Side-chain variants of a minibinder against the Tn5252 relaxase

A helical surface that mixes hydrophobic side chains with carboxylates sets a binder a chemical problem: how to cover the greasy patches when the charged groups beside them are costly to take out of water. This site on the Tn5252 relaxase from Streptococcus was such a surface. All structures and binding outcomes here were computed, and none was tested by experiment.

Target sequence: MIELSNTNKQYQEIKDELVLEIAEIDMKLEETQEKIATLNKMAEVLINLKSEDEIGRKLARYDFSKLNLTESTSLENVNEEIRVLQENLDYYLYEFEKRAIRLEIFVSTLNMEKMFS

Starting minibinder: PPLTKEELKKLREEAQKEYNKLMKEVERIQSKSPDPLKDPEVKREMREAALRALKRIREIGEKGKDDHDFHFFLRILVIPALIILAL

In silico complex, binder last:
């Protein structure tokens, strides 16, 4: 029974490692989404600085300073960065789903082996 | 063809219902033991419930095709189920 106990320990280690990989990807997904949200705010502010409405311009100037934007900040560059980050988000979602499926298969296999042992 | 907003909302609700079913079942299974995390039988039952729920959520996910926001939403539901699966 030492071999069975050692095998279960090895299976748990593999499961734990896969869980850690999934957690790391999830952190990347959250970080990427937060960056996209901030950049979308920057883009909105840059658009609203040219608003015909005095109140809209005043609110945008407040948000401009709050976001630490500079006059060199380009709407075109902000939008390009958003596009790149959205591609990264899609990549991380694919990596997340792939590993989630691996974990499902791995645990399903373990459950079947314990049923027959 | 791309899914409508209404179709995507319906799929989100279906996935949420499957998640809610899983949480109720896990709660019931946990009540079988004063220390569920040390009870191998209870842990196995919880893992099996999570496997069933994940299979159904994956089927719902396939109906959502390539919709990025939908799959990002599904991730939020999938993570707790994966945590249970890792027990």
């Amino acid at each position: 029974m030492i071999e069975l106990s050692n095998t279960n320990k090895q299976y748990q280690e593999i499961k734990d490692e896969l869980v850690l990989e999934i957690a790391e990807i999830d952190m990347k997904l959250e970080e990427t989404q937060e960056k996209i949200a901030t950049l979308n705010k920057m883009a909105e502010v840059l658009i609203n600085l040219k608003s015909e409405d005095e109140i809209g311009r005043k609110l945008a100037r407040y948000d401009f300073s709050k976001l630490n934007l500079t006059e060199s900040t380009s709407l075109e560059n902000v939008n390009e960065e958003i596009r790149v980050l959205q591609e990264n988000l899609d990549y991380y979602l694919y990596e997340f789903e792939k590993r989630a499926i691996r974990l499902e298969i791995f645990v399903s296999t373990l459950n079947m082996e314990k049923m027959f042992s | 063809p791309p899914l409508t907003k209404e179709e995507l909302k319906k799929l989100r609700e279906e996935a949420q219902k499957e998640y809610n079913k899983l949480m109720k079942e896990v709660e019931r299974i946990q009540s079988k033991s004063p220390d569920p995390l040390k009870d191998p039988e209870v842990k196995r039952e919880m893992r099996e419930a999570a496997l069933r729920a994940l299979k159904r959520i994956r089927e719902i996910g396939e109906k959502g095709k390539d919709d990025h926001d939908f799959h990002f939403f599904l991730r939020i539901l999938v993570i707790p189920a994966l945590i249970i699966l890792a027990l």

The binder met the target through its second and third helices. Each mutant was made from the incumbent, the best design up to that point, and compared with it.

With methionine in place of the binder's Arg75, predicted affinity stood far below that of the starting design. On helix 3, the arginine had formed salt bridges with target Asp26 and Glu30 while lying against Leu29 and Phe96. The mutant could not be placed reliably on the target. Methionine offered a long chain without a charge, so the missing salt bridges were the likely cause.

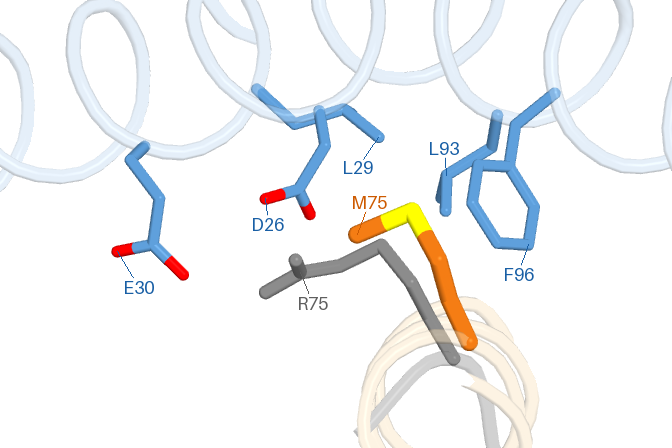
Methionine (orange) in place of Arg75 (gray), overlaid on the earlier pose, with target Asp26, Leu29, Glu30 and Phe96 in blue. The close-ups each come from a single predicted structure, whose polar contacts are dashed; some don't hold up in repeat predictions, and the text doesn't count them.

The mutant with valine in place of Phe72 and asparagine in place of Ile79 behaved in the model as a severely compromised binder. On helix 3, Phe72 had touched target Leu29, Gln33 and Leu89, and Ile79 had touched target Asp26 and Phe96. No dependable complex emerged. Both mutations removed hydrophobic surface, and their effects could not be separated.

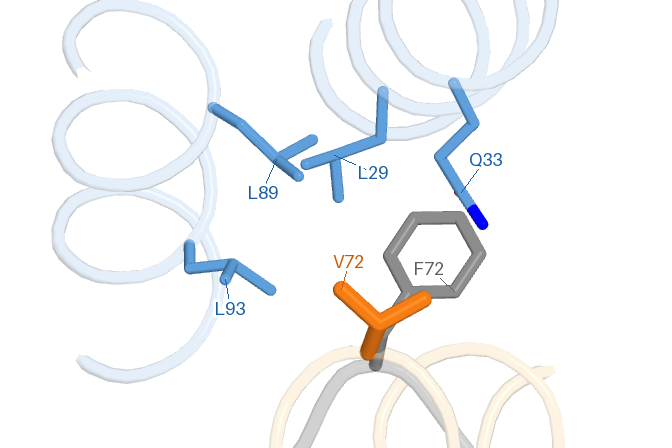
Valine in place of Phe72, with target Leu29, Gln33, Leu89 and Leu93.

Carrying asparagine in place of the binder's Leu85, the modelled complex appeared far less stable than the incumbent's. Near the end of helix 3, the leucine had rested against target Leu103, Glu104 and Val107. The mutant's placement was uncertain, but a small polar amide was probably a poor cover for this largely hydrophobic patch.

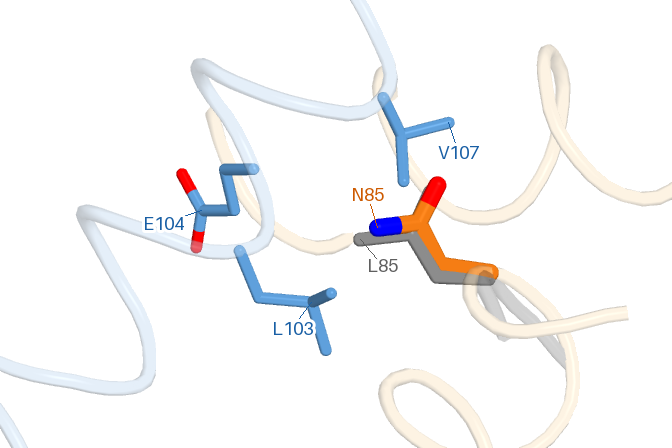
Asparagine in place of Leu85, overlaid on the earlier pose, with target Leu103, Glu104 and Val107.

For glutamate in place of Leu54, the computed verdict was a large loss. This helix 2 leucine had lain against target Glu104. The model settled on no clear arrangement, though a carboxylate here would plausibly repel that glutamate and resist burial.

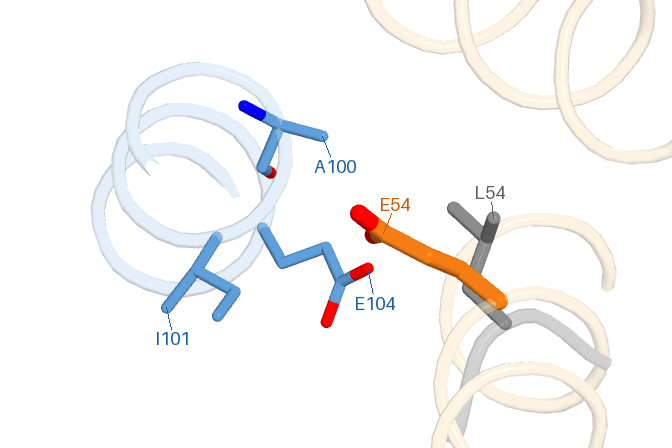
Glutamate in place of Leu54, overlaid on the earlier pose, with target Ala100, Ile101 and Glu104.

With histidine in place of Leu54, predicted binding was far weaker than in the incumbent. Again no trustworthy structure showed what became of the contact with target Glu104. Since histidine carried no negative charge, repulsion could not explain both results, and the shared cause was more likely the loss of leucine's nonpolar fit.

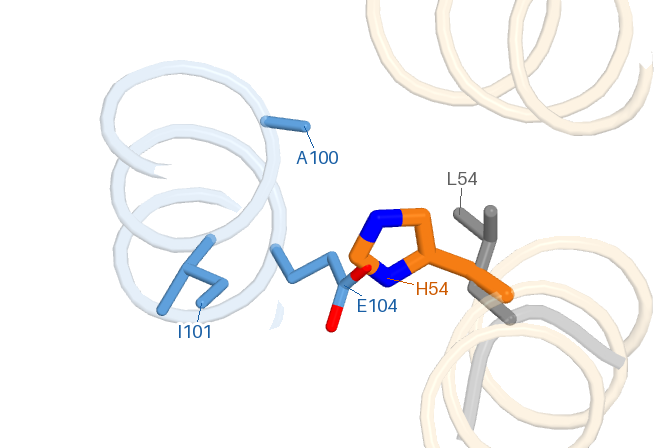
Histidine in place of Leu54, overlaid on the earlier pose, with target Ala100, Ile101 and Glu104.

The predicted outcome of tyrosine in place of Arg58 and serine in place of His68 was a large loss of target engagement. Arg58 on helix 2 had made a salt bridge with target Glu104, and His68 on helix 3 had leaned on target Leu89 and Leu93. The new contacts were unresolved; the lost charge, the shorter side chain at 68, or both may have been responsible.

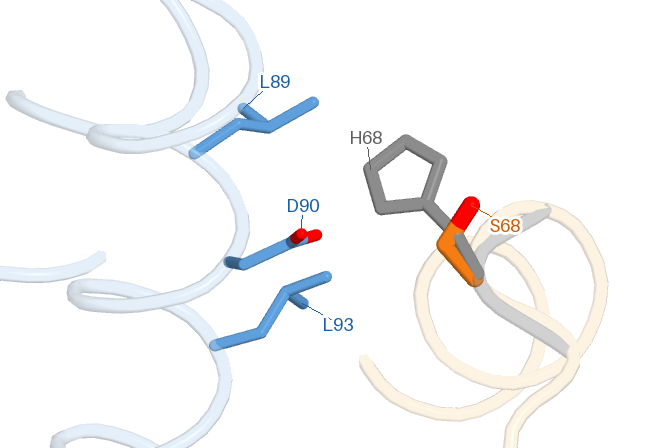
Serine in place of His68, overlaid on the earlier pose, with target Leu89, Asp90 and Leu93.

With histidine in place of Arg58 and tryptophan in place of Leu82, computed affinity stood far below the incumbent's. Leu82 on helix 3 had nestled among target Ile22, Ala100 and Leu103. An indole may have been too bulky there, and histidine was unlikely to preserve the salt bridge to target Glu104. No credible complex was obtained, and neither mutation could be blamed alone.

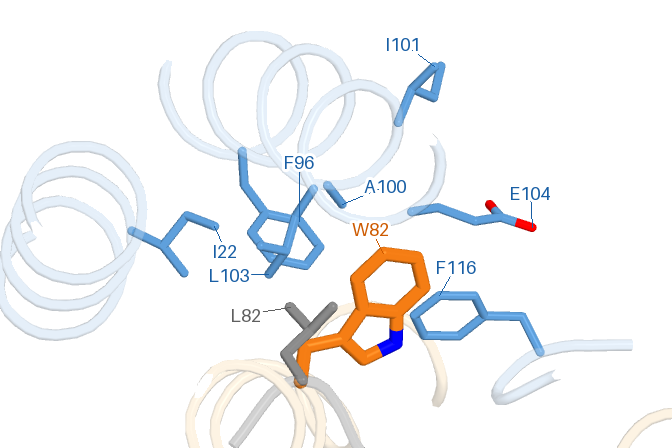
Tryptophan in place of Leu82, with target Ile22, Phe96, Ala100 and Leu103.

The mutant with leucine in place of Phe72 behaved in the model as a greatly improved binder and became the incumbent. Where the ring had met target Leu29, Gln33 and Leu89, leucine met Leu93. Binder Arg75 gained a hydrogen bond to target Gln33, and the backbone of binder Ala86 and Leu87 bonded to target Gln12 and Lys15, respectively. Binder His68 lost contact with target Leu93, and binder His71 lost its hydrogen bond to target Glu97. Such scattered changes suggested that the smaller side chain let helix 3 settle differently.

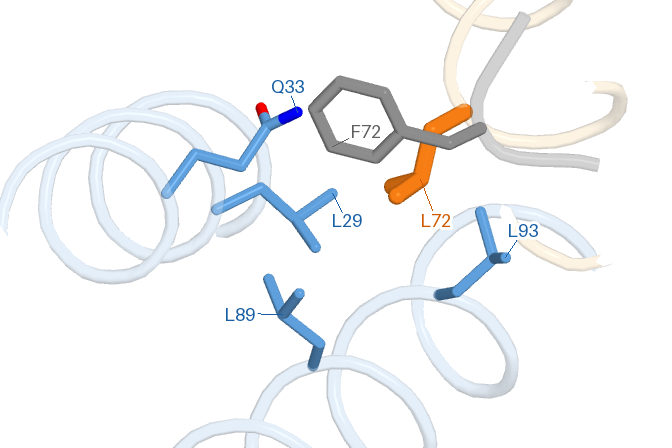
Leucine in place of Phe72, with target Leu29, Gln33, Leu89 and Leu93.

Carrying glutamine in place of binder Arg47 and arginine in place of binder His71, the modelled complex appeared more stable than the incumbent's, and both mutations were kept. On helix 2, Arg47 had sat near the like charge of target Lys15, whereas the neutral glutamine rested on target Val107. His71 had only grazed target Leu93 and Glu97; arginine lay against the former and formed a salt bridge with the latter. Binder Glu48 also gained a hydrogen bond to target Asn111, and binder Leu51 a contact with target Ser108. Better charge matching at either position could have explained the gain.

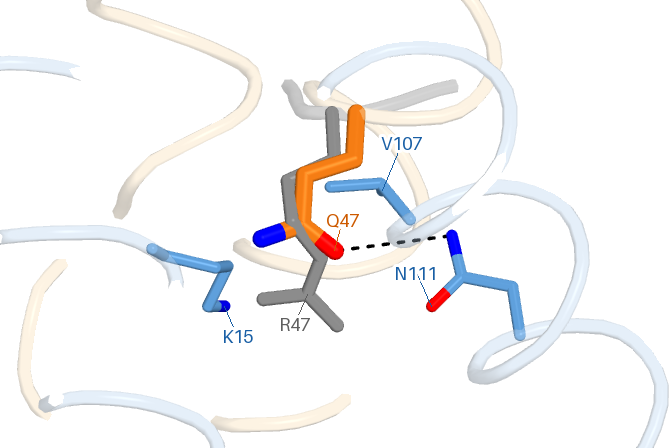
Glutamine in place of Arg47, with target Lys15, Val107 and Asn111.

For glutamine in place of His68, the computed verdict was a gain, and this mutant became the incumbent. Histidine had touched target Leu89 and Asp90, hydrogen bonding to the latter. Glutamine kept that bond and the Leu89 contact, and added hydrogen bonds to the side chain and backbone of target Gln86. Binder Arg71 also gained a salt bridge with target Asp90. The flexible amide seemed to reach polar partners that the ring had missed.

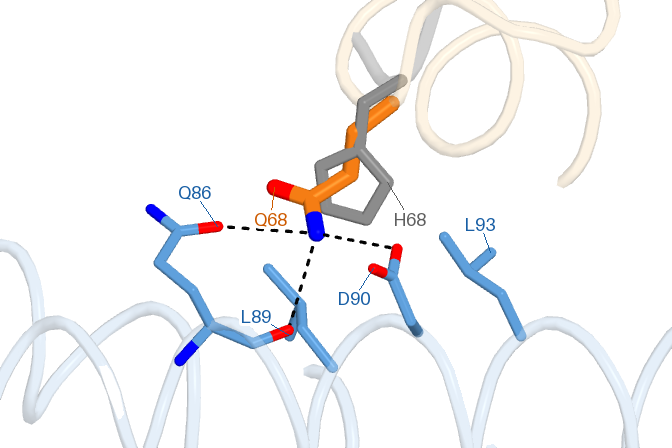
Glutamine in place of His68, with target Gln86, Leu89, Asp90 and Leu93.

With arginine in place of Leu51, predicted binding was about as strong as in the incumbent, which was retained. The helix 2 leucine had touched target Glu104 and Ser108; arginine touched only Glu104, without a salt bridge. Binder Gln47 and Glu48 lost their contacts with target Val107 and Asn111, and the backbone of binder Ala86 switched from target Gln12 to Lys15. These contacts did not clearly explain the even result.

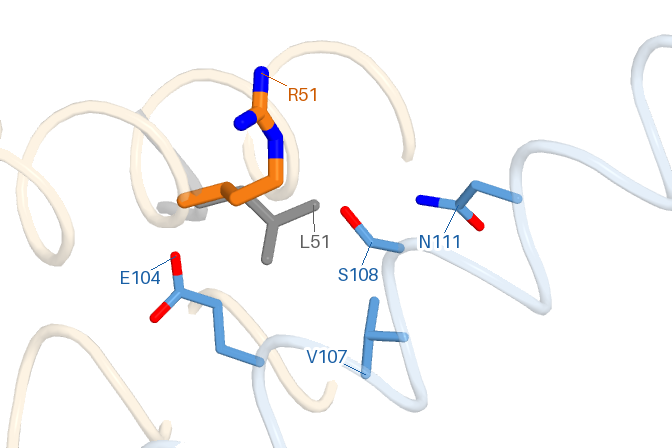
Arginine in place of Leu51, with target Glu104, Val107, Ser108 and Asn111.

The predicted outcome of methionine in place of Arg71 and isoleucine in place of Arg75 was a large loss of engagement. Met71 still touched target Leu93, and Ile75 covered target Leu29, Leu93 and Phe96. Gone, however, were the salt bridges from position 71 to target Asp90 and Glu97, those from 75 to target Asp26 and Glu30, and the hydrogen bond to target Gln33. Among other shifts, binder Val78 left target Phe96 and binder Glu62 approached the like charge of target Glu97. Hydrophobic contact apparently could not replace charge pairing.

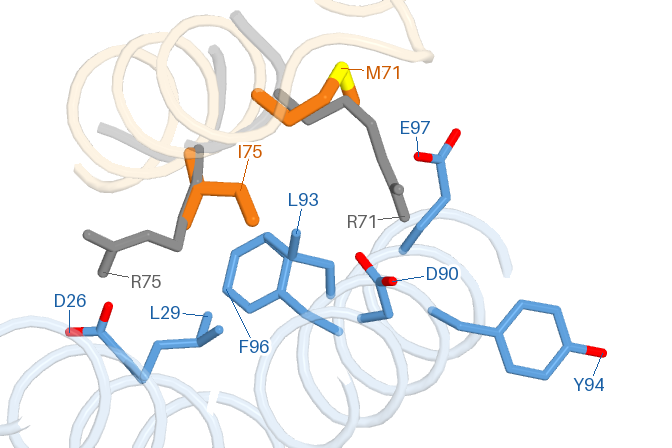
Isoleucine in place of Arg75 and methionine in place of Arg71, with target Asp26, Leu29, Asp90, Leu93, Phe96 and Glu97.

With valine in place of Arg71, predicted affinity stood about level with the incumbent's, and the arginine stayed. Valine kept the contact with target Leu93 but gave up the bridges to Asp90 and Glu97, while binder Gln68 lost a hydrogen bond to target Gln86. Binder Arg58 picked up target Glu97, perhaps compensating. This tolerance pointed to the removal of Arg75 as the likelier cause of the preceding loss.

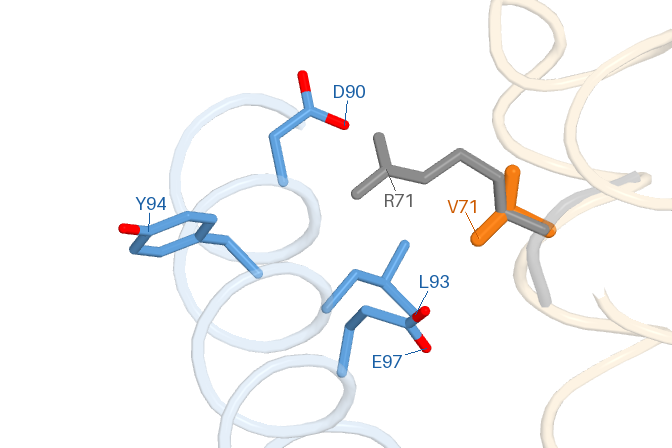
Valine in place of Arg71, with target Asp90, Leu93, Tyr94 and Glu97.

The mutant with tyrosine in place of Gln68 behaved in the model as a compromised binder and was set aside. The ring lay against target Gln86, Leu89 and Asp90 but made none of glutamine's hydrogen bonds, suggesting that this spot rewarded polar bonding more than bulk.

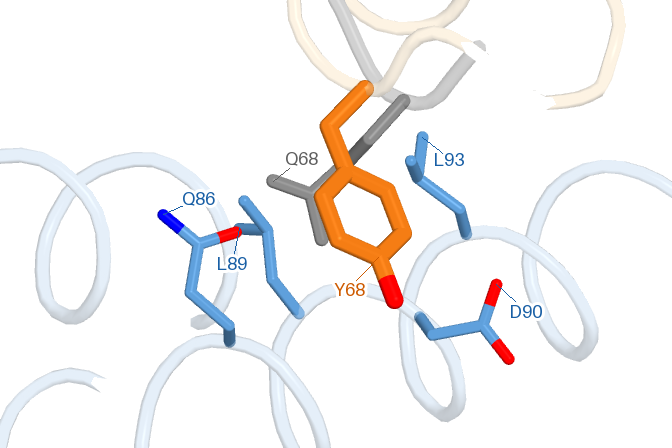
Tyrosine in place of Gln68, with target Gln86, Leu89, Asp90 and Leu93.

Carrying methionine in place of binder Gln47, the modelled complex appeared about as stable as the incumbent's, and glutamine was retained. Methionine kept the contact with target Val107 and also reached Asn111. New contacts elsewhere, including binder Ala86 against target Val19, may have offset hydrogen bonds lost by binder Glu48 and Gln68.

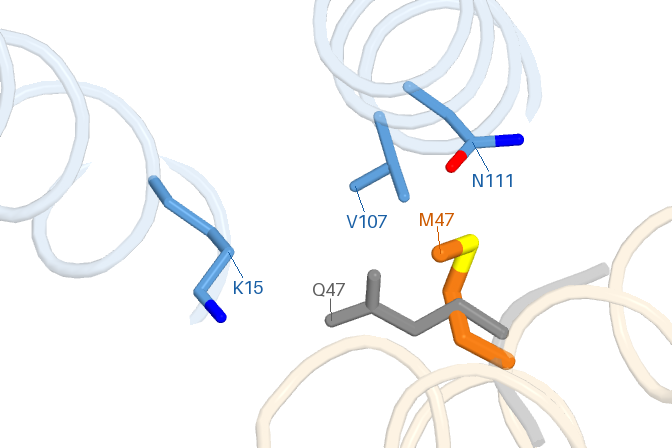
Methionine in place of Gln47, with target Lys15, Val107 and Asn111.

For aspartate in place of Glu48, the computed verdict was neutral, leaving the incumbent unchanged. The shorter acid on helix 2 still hydrogen bonded to target Asn111, which probably explained the tolerance. An added bond from binder Gln47 to the same asparagine brought no evident benefit.

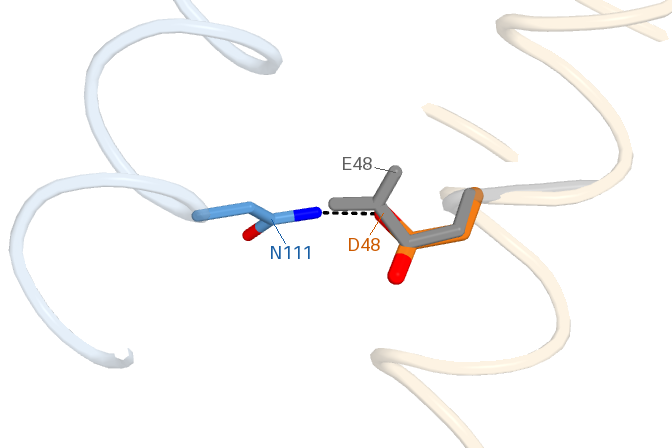
Aspartate in place of Glu48, with target Asn111.

With isoleucine in place of Leu72 and glutamate in place of Arg75, predicted binding was far weaker than in the incumbent. Leu72 had rested on target Gln33 and Leu93, and Arg75 had bridged target Asp26 and Glu30. The mutant's position could not be established. A carboxylate facing those acids was the likely problem, although isoleucine's different branching may have contributed.

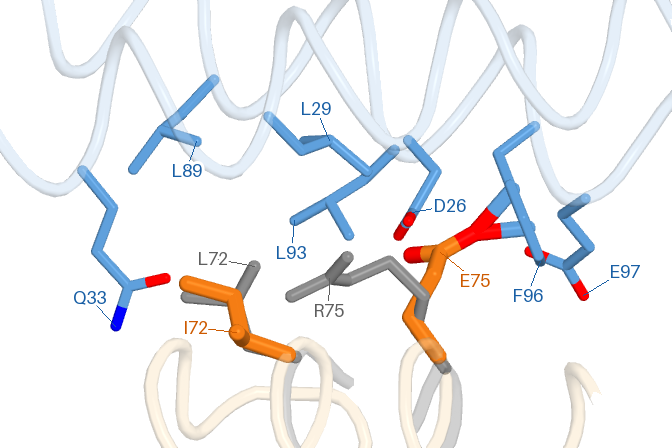
Glutamate in place of Arg75 and isoleucine in place of Leu72, with target Asp26, Leu29, Gln33, Leu93 and Phe96.

The best design overall, predicted to bind far better than the start, carried glutamine in place of Arg47, glutamine in place of His68, arginine in place of His71 and leucine in place of Phe72.

Its sequence: PPLTKEELKKLREEAQKEYNKLMKEVERIQSKSPDPLKDPEVKREMQEAALRALKRIREIGEKGKDDQDFRLFLRILVIPALIILAL

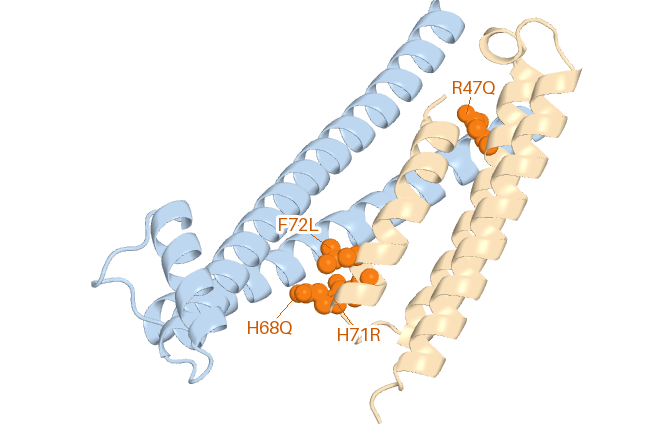
The whole final complex, with the target pale blue, the binder pale orange and the side chains that differ from the start as orange spheres.

The predictions favored a binder whose third helix paired the target's acids while covering the hydrophobic residues between them. Arginine at binder position 75 did both, bridging target Asp26 and Glu30 over Leu29 and Phe96. Leucine was preferred to phenylalanine at 72, and a hydrogen-bonding glutamine to either ring tried at 68. Leucine was also favored at 85 and, on helix 2, at 54. Binder Arg58, Ile79 and Leu82 looked worth keeping, though they were changed only alongside other residues.

There was more latitude at binder positions 47 (glutamine or methionine), 48 (either acid), 51 (leucine or arginine) and 71 (arginine or valine). The predictions argued against removing or reversing the charge at 75 and against polar replacements at 54 or 85. With less certainty, they also disfavored losing the charge at 58, a polar residue at 79, a bulky ring at 82, and a positive charge at 47 beside the target's Lys15.